The target is a DUF1330 domain-containing protein from Bacteroidota.

Target sequence: MQLIQILLPLYNNQKEPFAQTVFNEIQQELTEKFGGITSFSRAPATGLWKENEEKTVKDEIIIYEVMAETLDRNWWQHYKAILEKTFRQEEILIRAWEIQVL

Starting nanobody (VHH), numbered sequentially along the chain: DVQLVESGGGLVQPGGSLRLSCAASGFTSSLKDMGWFRQAPGKEREFIGAIYIGFGIEYYAISERGRFTISRDNSKNTLYLQMNSLRPEDTAVYYCAASRRILGGSRPRSSDVYWGQGTLVTVSS

Predicted complex (target, then binder):
């Protein structure tokens, strides 16, 4: 069983929020494809990283999780490309790892 | 149910261009993806690209090299494939497809995909 996480920005580079209809569409697609979604949309996460030794950059993100028996890499590569164009991002982080479901 | 009708196929010389059309009718409100496949003689059907309808975003097979462009008109019931710099190996039957799921993954379930009857493109001198 694979757990897949998708990390999405809440705001564009001008600090304007992305439309809720965008997130609604993503939730609908993932629910239809995977039969269910776990989301941290009610408590947005804050991502921090270091641009240099003295500077930290803060991004506000939402995390969606889905489970699948197998990782369909072609589907995810195409979906990642759709998301990158939609959010106008050079890279949307999608990560996956193997889990056991009890 | 959804009906798809392709048009615009024909004979074209190498280096030429051709624009294919696909008219969709019927119950189209549940569709998530519309796209193009092709099948050369003796080969399996090959994904070219699609438009994800929810965002209006076109995407292409990983192997696509930029000669083909997919677009949809303002009515959003007609899909186009603009093919440029055509080569003899592009000779195939071109199929329009529509789906309630993304077409570009692993082989979609047959019950989730609607197919047109195809239009023949022949690239020859």

All structures and binding effects described here come from computational prediction, not from measurement.

Phe55→Val + Ile57→Met in the binder's CDR2 — predicted call: worse than the starting design. Neither design can be placed on the target with confidence, so contacts cannot explain the loss, and the two swaps cannot be judged separately. The starting design remains the incumbent, the best design so far and the base for the next swaps.

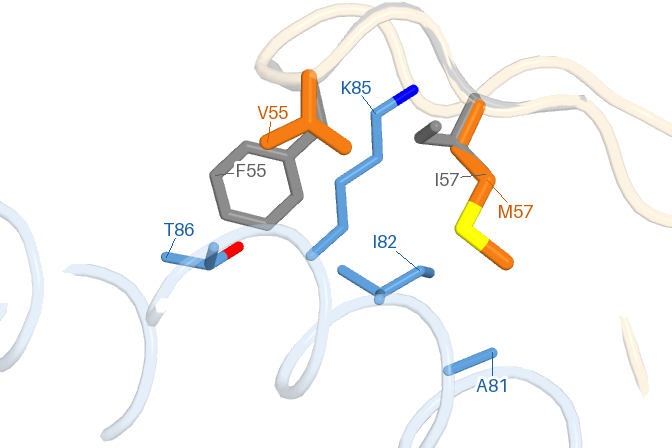
Phe55→Val + Ile57→Met near target Ala81, Ile82, Lys85 and Thr86, with the old binder laid onto the new pose, old side chains in gray, new ones in orange and target residues in blue. The close-ups each come from a single predicted structure, whose polar contacts are dashed; the description keeps to bonds found in a majority of the models.

When Ile57→Val + Gly105→Asp is applied, predicted binding strengthens greatly. The binder now has a well-defined pose, in which Val57 of CDR2 rests against Ile82 and Lys85 on a target helix. Asp105, in CDR3, lies near the target's loop residue Asp72, a pairing of like charges that would not ordinarily help. The shorter valine may fit the helix better, or replacing glycine may steady CDR3, but neither swap can be credited alone. Both are carried forward.

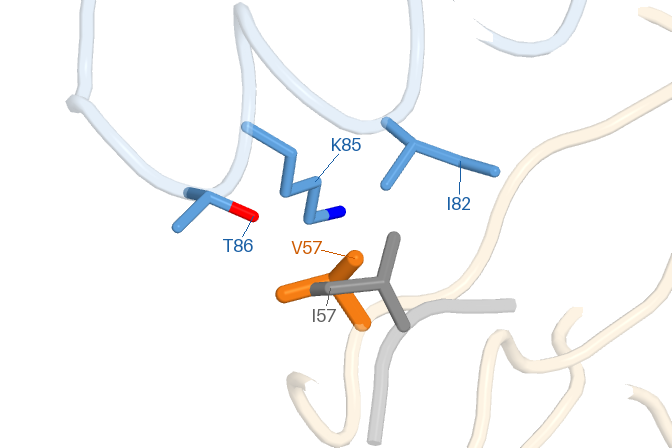
Ile57→Val with target Ile82, Lys85 and Thr86.

The Phe55→Leu variant of the binder is predicted to gain affinity. In CDR2, Phe55 touches target Val22, Glu25, Ile26, Ile82 and Thr86, whereas leucine keeps only Val22, Glu25 and Thr86. Meanwhile, the binder's Tyr52 gains contact with target Glu29. A smaller hydrophobic side chain plausibly still covers this patch while letting the rest of the loop settle against the helices. Leu55 joins the incumbent.

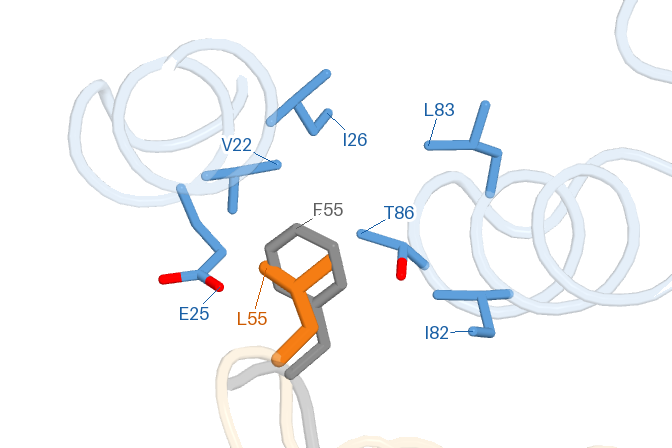
Phe55→Leu among target Val22, Glu25, Ile26, Ile82, Leu83 and Thr86.

The binder bearing Asp33→Ser + Glu58→Asp is expected to engage the target far less tightly than the incumbent does. Beforehand, Asp33 in CDR1 has no consistent partner on the target, while Glu58 in CDR2 forms a salt bridge with target Lys85. Afterward, the model finds no reliable pose. Aspartate keeps the charge but is one methylene shorter and may fall short of the lysine, although an indirect cost of changing Asp33 cannot be excluded. Neither swap is kept.

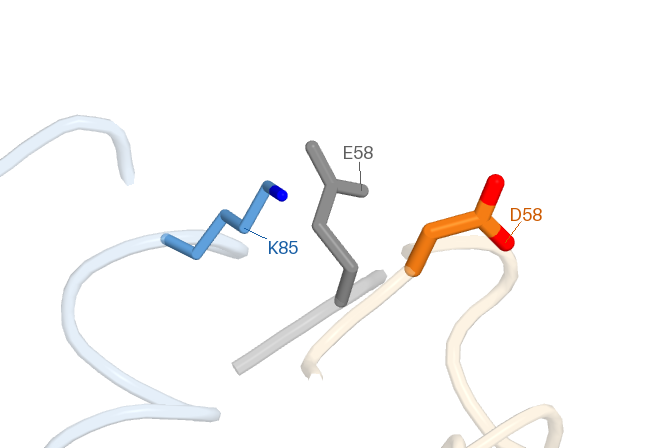
Glu58→Asp beside target Lys85.

Predicted binding to the target after Leu103→Ser is reduced. This CDR3 residue hydrogen-bonds to target His78 through its backbone, and serine does the same, so the contacts do not account for the difference. One possibility is that a hydrophobic side chain supports the loop's shape in a way that a small polar one cannot. The incumbent stands.

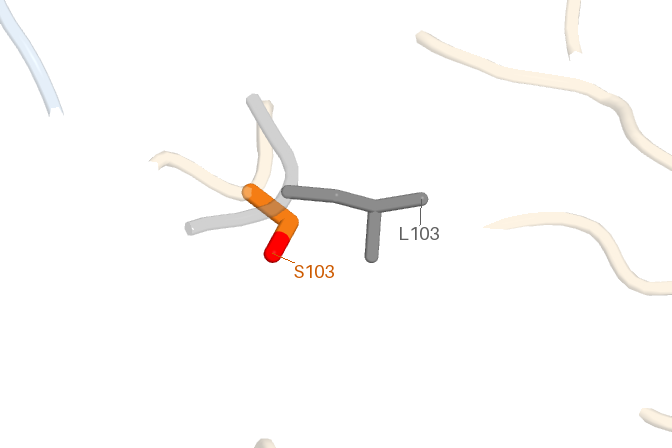
Leu103→Ser, with no target residue near enough to be drawn.

Tyr59→Ile — predicted call: far worse. The CDR2 tyrosine lies across target His78, Ala81 and Ile82, and isoleucine retains the last two but loses His78. Other binder residues lose partners too: Tyr52 parts from Glu29, Val57 from Ile82 and Ile62 from Gln77. New contacts from Val57 to target Thr86 and from the Glu58 backbone to target Lys85 do not compensate. The long, flat ring appears to span neighboring turns of the helix better than a short branched chain can, and Tyr59 stays.

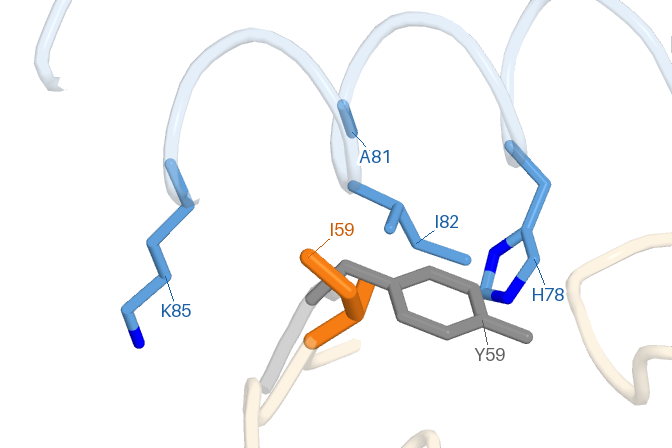
Tyr59→Ile with target His78, Ala81, Ile82 and Lys85.

When Leu103→Phe is applied, the hold on the target is expected to strengthen greatly. The residue's own contact, the backbone hydrogen bond to target His78, is unchanged, and the differences appear farther along CDR3. Asp105 now rests against target Lys33, and Arg107 hydrogen-bonds to the backbone of target Glu32, though it also approaches the like charge of Lys33. The benefit therefore seems indirect, with the phenyl ring perhaps bracing the loop in a shape that suits the target. Phe103 is carried forward.

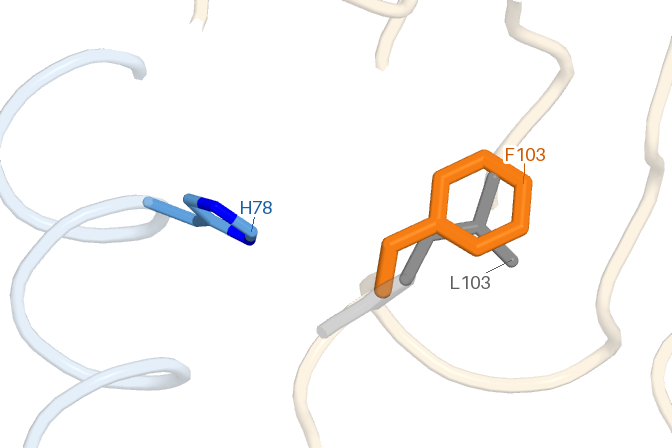
Leu103→Phe beside target His78.

The Leu55→Phe + Ile102→Arg variant loses a great deal of predicted affinity. Phe55 recovers its earlier contacts with target Ile26 and Ile82. In CDR3, Arg102 touches the same target residues as isoleucine (Glu29, Trp75, Tyr79 and Ile82) and adds a hydrogen bond to the Trp75 backbone. Despite some gains elsewhere, binder Phe103 loses its bond to His78, Tyr59 leaves Ala81 and Asp105 leaves Trp75.

Phenylalanine has already ranked below leucine at position 55, and placing a charge among largely hydrophobic neighbors at 102 probably adds a penalty. The share due to each swap is unresolved, and both are dropped.

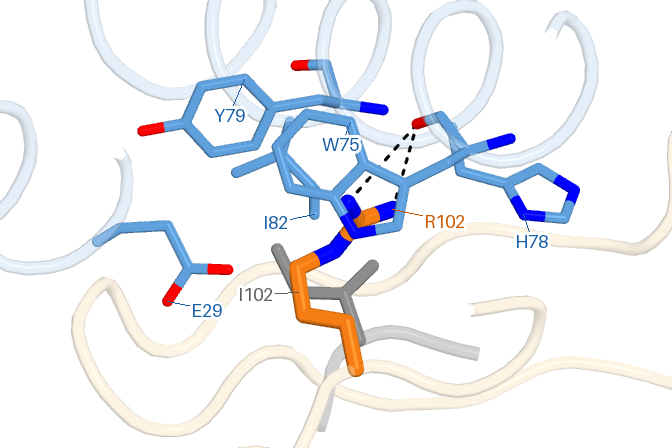
Ile102→Arg among target Glu29, Trp75, His78, Tyr79 and Ile82.

The binder bearing Arg107→Asp is computed to engage the target about as tightly as the incumbent does. The CDR3 arginine hydrogen-bonds to the backbone of target Glu32 and leans on Lys33, while aspartate makes no lasting contact. Relief of the repulsion between arginine and lysine may offset the lost interactions, or those interactions may simply be worth little. With no gain from the swap, Arg107 remains.

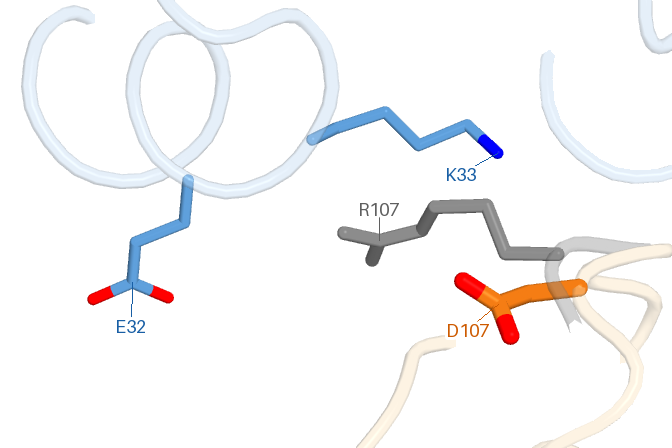
Arg107→Asp with target Glu32 and Lys33.

Modelled binding after Glu58→Pro is sharply reduced. Glutamate both lies against target Lys85 and pairs with its charge, and proline does neither. The pose also shifts: binder Lys32 loses target Glu29 and Glu32, framework Phe47 loses target His78, and Leu55, Val57 and Ile62 pick up new partners. Proline removes a backbone NH and restricts the chain, so distortion of CDR2 may compound the loss of the salt bridge. Glu58 is retained.

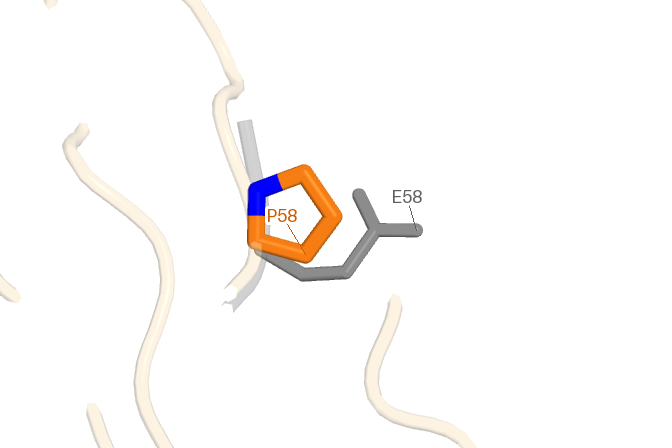
Glu58→Pro, with the old binder laid onto the new pose and no target residue near enough to be drawn.

Ile102→Ser — predicted call: far worse. Isoleucine sits among target Glu29, Trp75, Tyr79 and Ile82, and serine exchanges all that packing for a hydrogen bond to His78. The binder's Glu58 gains a backbone bond to Lys85, but Phe47, Tyr52 and Leu55 lose packing against target His78, Glu25 and Thr86, respectively. This single swap suggests that the site needs nonpolar bulk, for which a hydrogen bond is a poor substitute. Serine is not adopted.

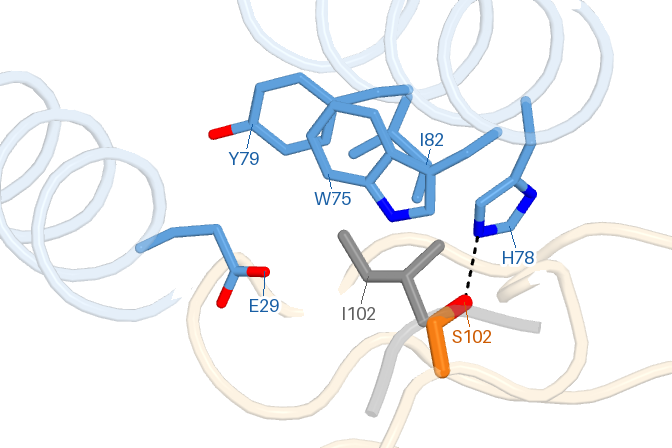
Ile102→Ser among target Glu29, Trp75, His78, Tyr79 and Ile82.

When Tyr52→Thr + Leu55→His is applied, binding is predicted to weaken severely. In the incumbent's CDR2, Tyr52 hydrogen-bonds to target Glu25 and Glu29 and lies against both of them and Ile82, while Leu55 covers Val22, Glu25 and Thr86. The variant has no dependable pose from which to read new contacts. Threonine probably lacks the reach of tyrosine, and histidine brings polarity to a partly hydrophobic patch. Either or both could be responsible, and the pair is discarded.

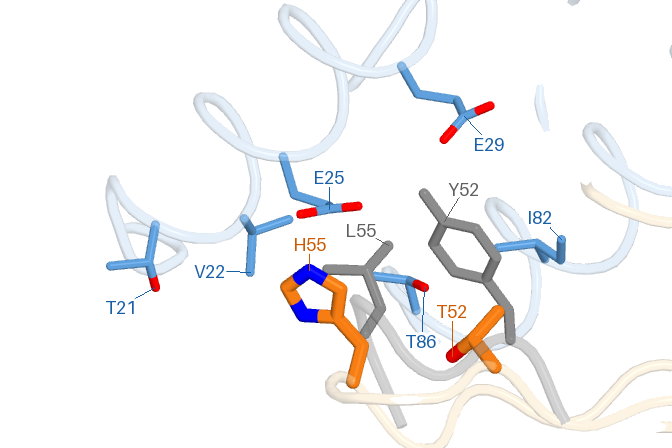
Tyr52→Thr + Leu55→His, with the variant laid onto the earlier design's pose, near target Thr21, Val22, Glu25, Glu29, Ile82 and Thr86.

The Gly104→Leu variant suffers a large loss of computed affinity. This CDR3 glycine only grazes target Asp72, Asn74, Trp75 and His78. Leucine makes firmer contact with His78, but the binder's Phe47 loses that same residue, and its Lys32 and Tyr52 both lose packing against target Glu29. The added bulk may prop the surfaces apart, or the loop may need a backbone conformation that favors glycine. Light contact does not necessarily mean spare room, and Gly104 stays.

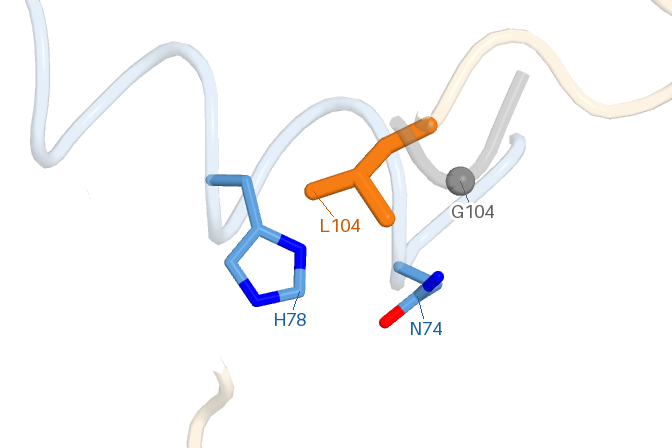
Gly104→Leu with target Asn74 and His78.

The binder bearing Arg107→Lys is expected to hold the target about as tightly as the incumbent does. Lysine preserves the positive charge but gives up arginine's contacts with target Glu32 and Lys33, and binder Asp105 also stops packing against Lys33. Since an acidic and a basic replacement both shed the arginine's contacts without evident cost, position 107 appears to contribute little overall. The incumbent is unchanged.

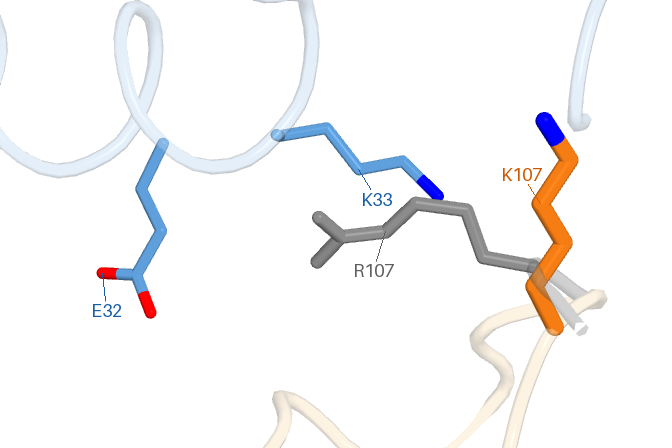
Arg107→Lys with target Glu32 and Lys33.

Predicted binding after Ile102→Leu is essentially unchanged. Leucine keeps the contacts with target Trp75, Tyr79 and Ile82, and trades Glu29 for His78. Set beside the serine result, this suggests that a hydrophobic side chain of this size matters more than where it branches. The swap offers no advantage, so Ile102 is kept.

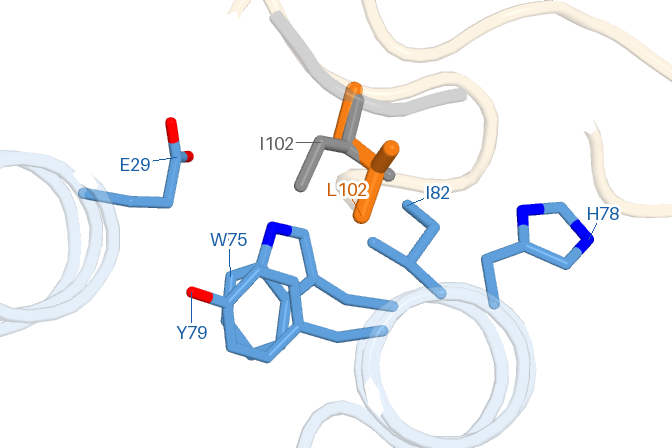
Ile102→Leu among target Glu29, Trp75, His78, Tyr79 and Ile82.

Ile102→Met + Phe103→Trp — predicted call: far worse. Methionine keeps all of isoleucine's target partners and adds His78, but Trp103 no longer makes the backbone hydrogen bond to that histidine. Binder Glu58 exchanges its salt bridge with target Lys85 for a backbone hydrogen bond, while Phe47 and Tyr59 lose target His78 and Ala81, respectively. The larger indole may push CDR3 out of shape, or the flexible methionine may anchor it less well. Neither swap is tested alone, and neither is carried forward.

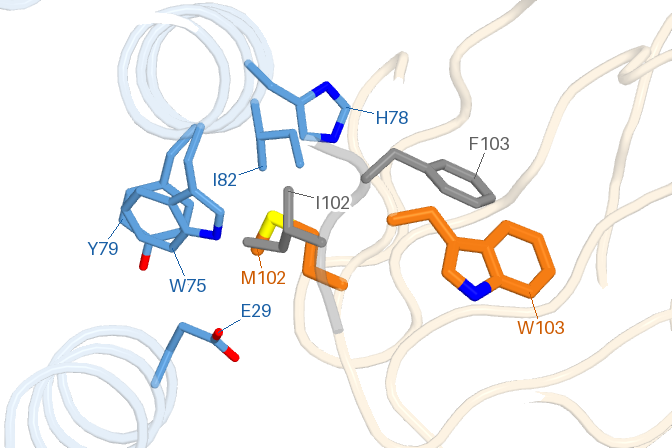
Ile102→Met + Phe103→Trp with target Glu29, Trp75, His78, Tyr79 and Ile82.

When Asp105→Tyr is applied, modelled binding weakens greatly. In the incumbent, Asp105 touches target Lys33 and Trp75 and forms a salt bridge with the lysine. Tyrosine still touches both and removes the like-charge pairing with target Asp72, but it cannot form the bridge. Binder Arg107 also loses its hold on Glu32 and Lys33, although the swaps at 107 suggest that this costs little. The salt bridge probably outweighs the nearby repulsion, and the ring's bulk may add to the loss. Asp105 stays.

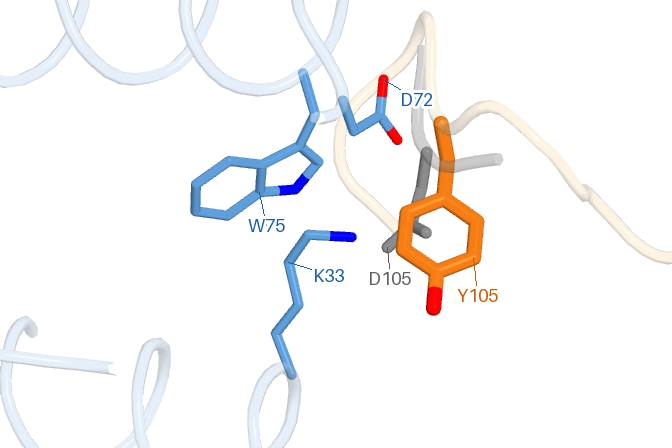
Asp105→Tyr with target Lys33, Asp72 and Trp75.

The best design overall carries Phe55→Leu + Ile57→Val + Leu103→Phe + Gly105→Asp. It is predicted to bind far better than the starting design, with a confidently modelled interface on a mostly helical face of the target.

Final sequence: DVQLVESGGGLVQPGGSLRLSCAASGFTSSLKDMGWFRQAPGKEREFIGAIYIGLGVEYYAISERGRFTISRDNSKNTLYLQMNSLRPEDTAVYYCAASRRIFGDSRPRSSDVYWGQGTLVTVSS

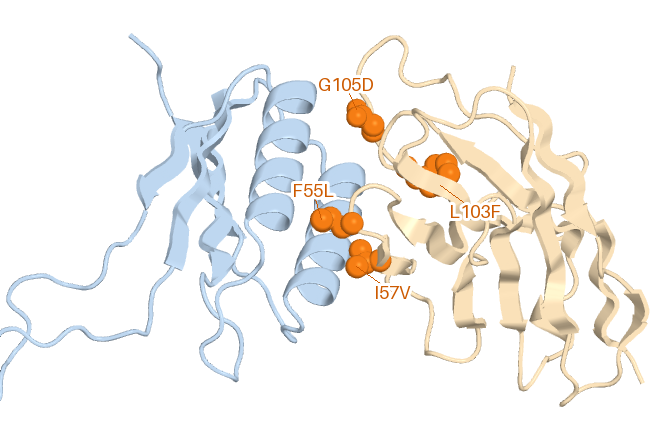
The whole final complex, with the target in pale blue, the binder in pale orange and the side chains that differ from the start as orange spheres.

Against this target, the predictions favor closely fitted hydrophobic and aromatic side chains in CDR2 and CDR3, flanked by salt bridges. In CDR2, they favor tyrosine at 59 to span target His78, Ala81 and Ile82, glutamate at 58 to reach target Lys85, and leucine over phenylalanine at 55. Tyr52, which bonds to target Glu25 and Glu29, and the compact Val57 also belong to the preferred interface, though each is changed only alongside another swap. Outside these loops, binder Lys32 pairs with target Glu29 and Glu32, and framework Phe47 and Ile62 touch target His78 and Gln77, but none of these is tested directly.

In CDR3, the predictions favor isoleucine or leucine at 102 against target Trp75, Tyr79 and Ile82, phenylalanine at 103, glycine at 104, and aspartate at 105 opposite target Lys33. The untested Ser106 hydrogen-bonds to target Asp72, and position 107 accepts arginine, lysine or aspartate about equally.

The changes to avoid are serine at 102 or 103, bulk at 104, a short branched chain in place of the ring at 59, and loss of the salt bridges at 58 and 105. Arginine or methionine at 102 and tryptophan at 103 are also suspect, on the weaker evidence of paired swaps. Extra contacts at one position are a poor guide to predicted affinity, especially when they come at the expense of contacts elsewhere.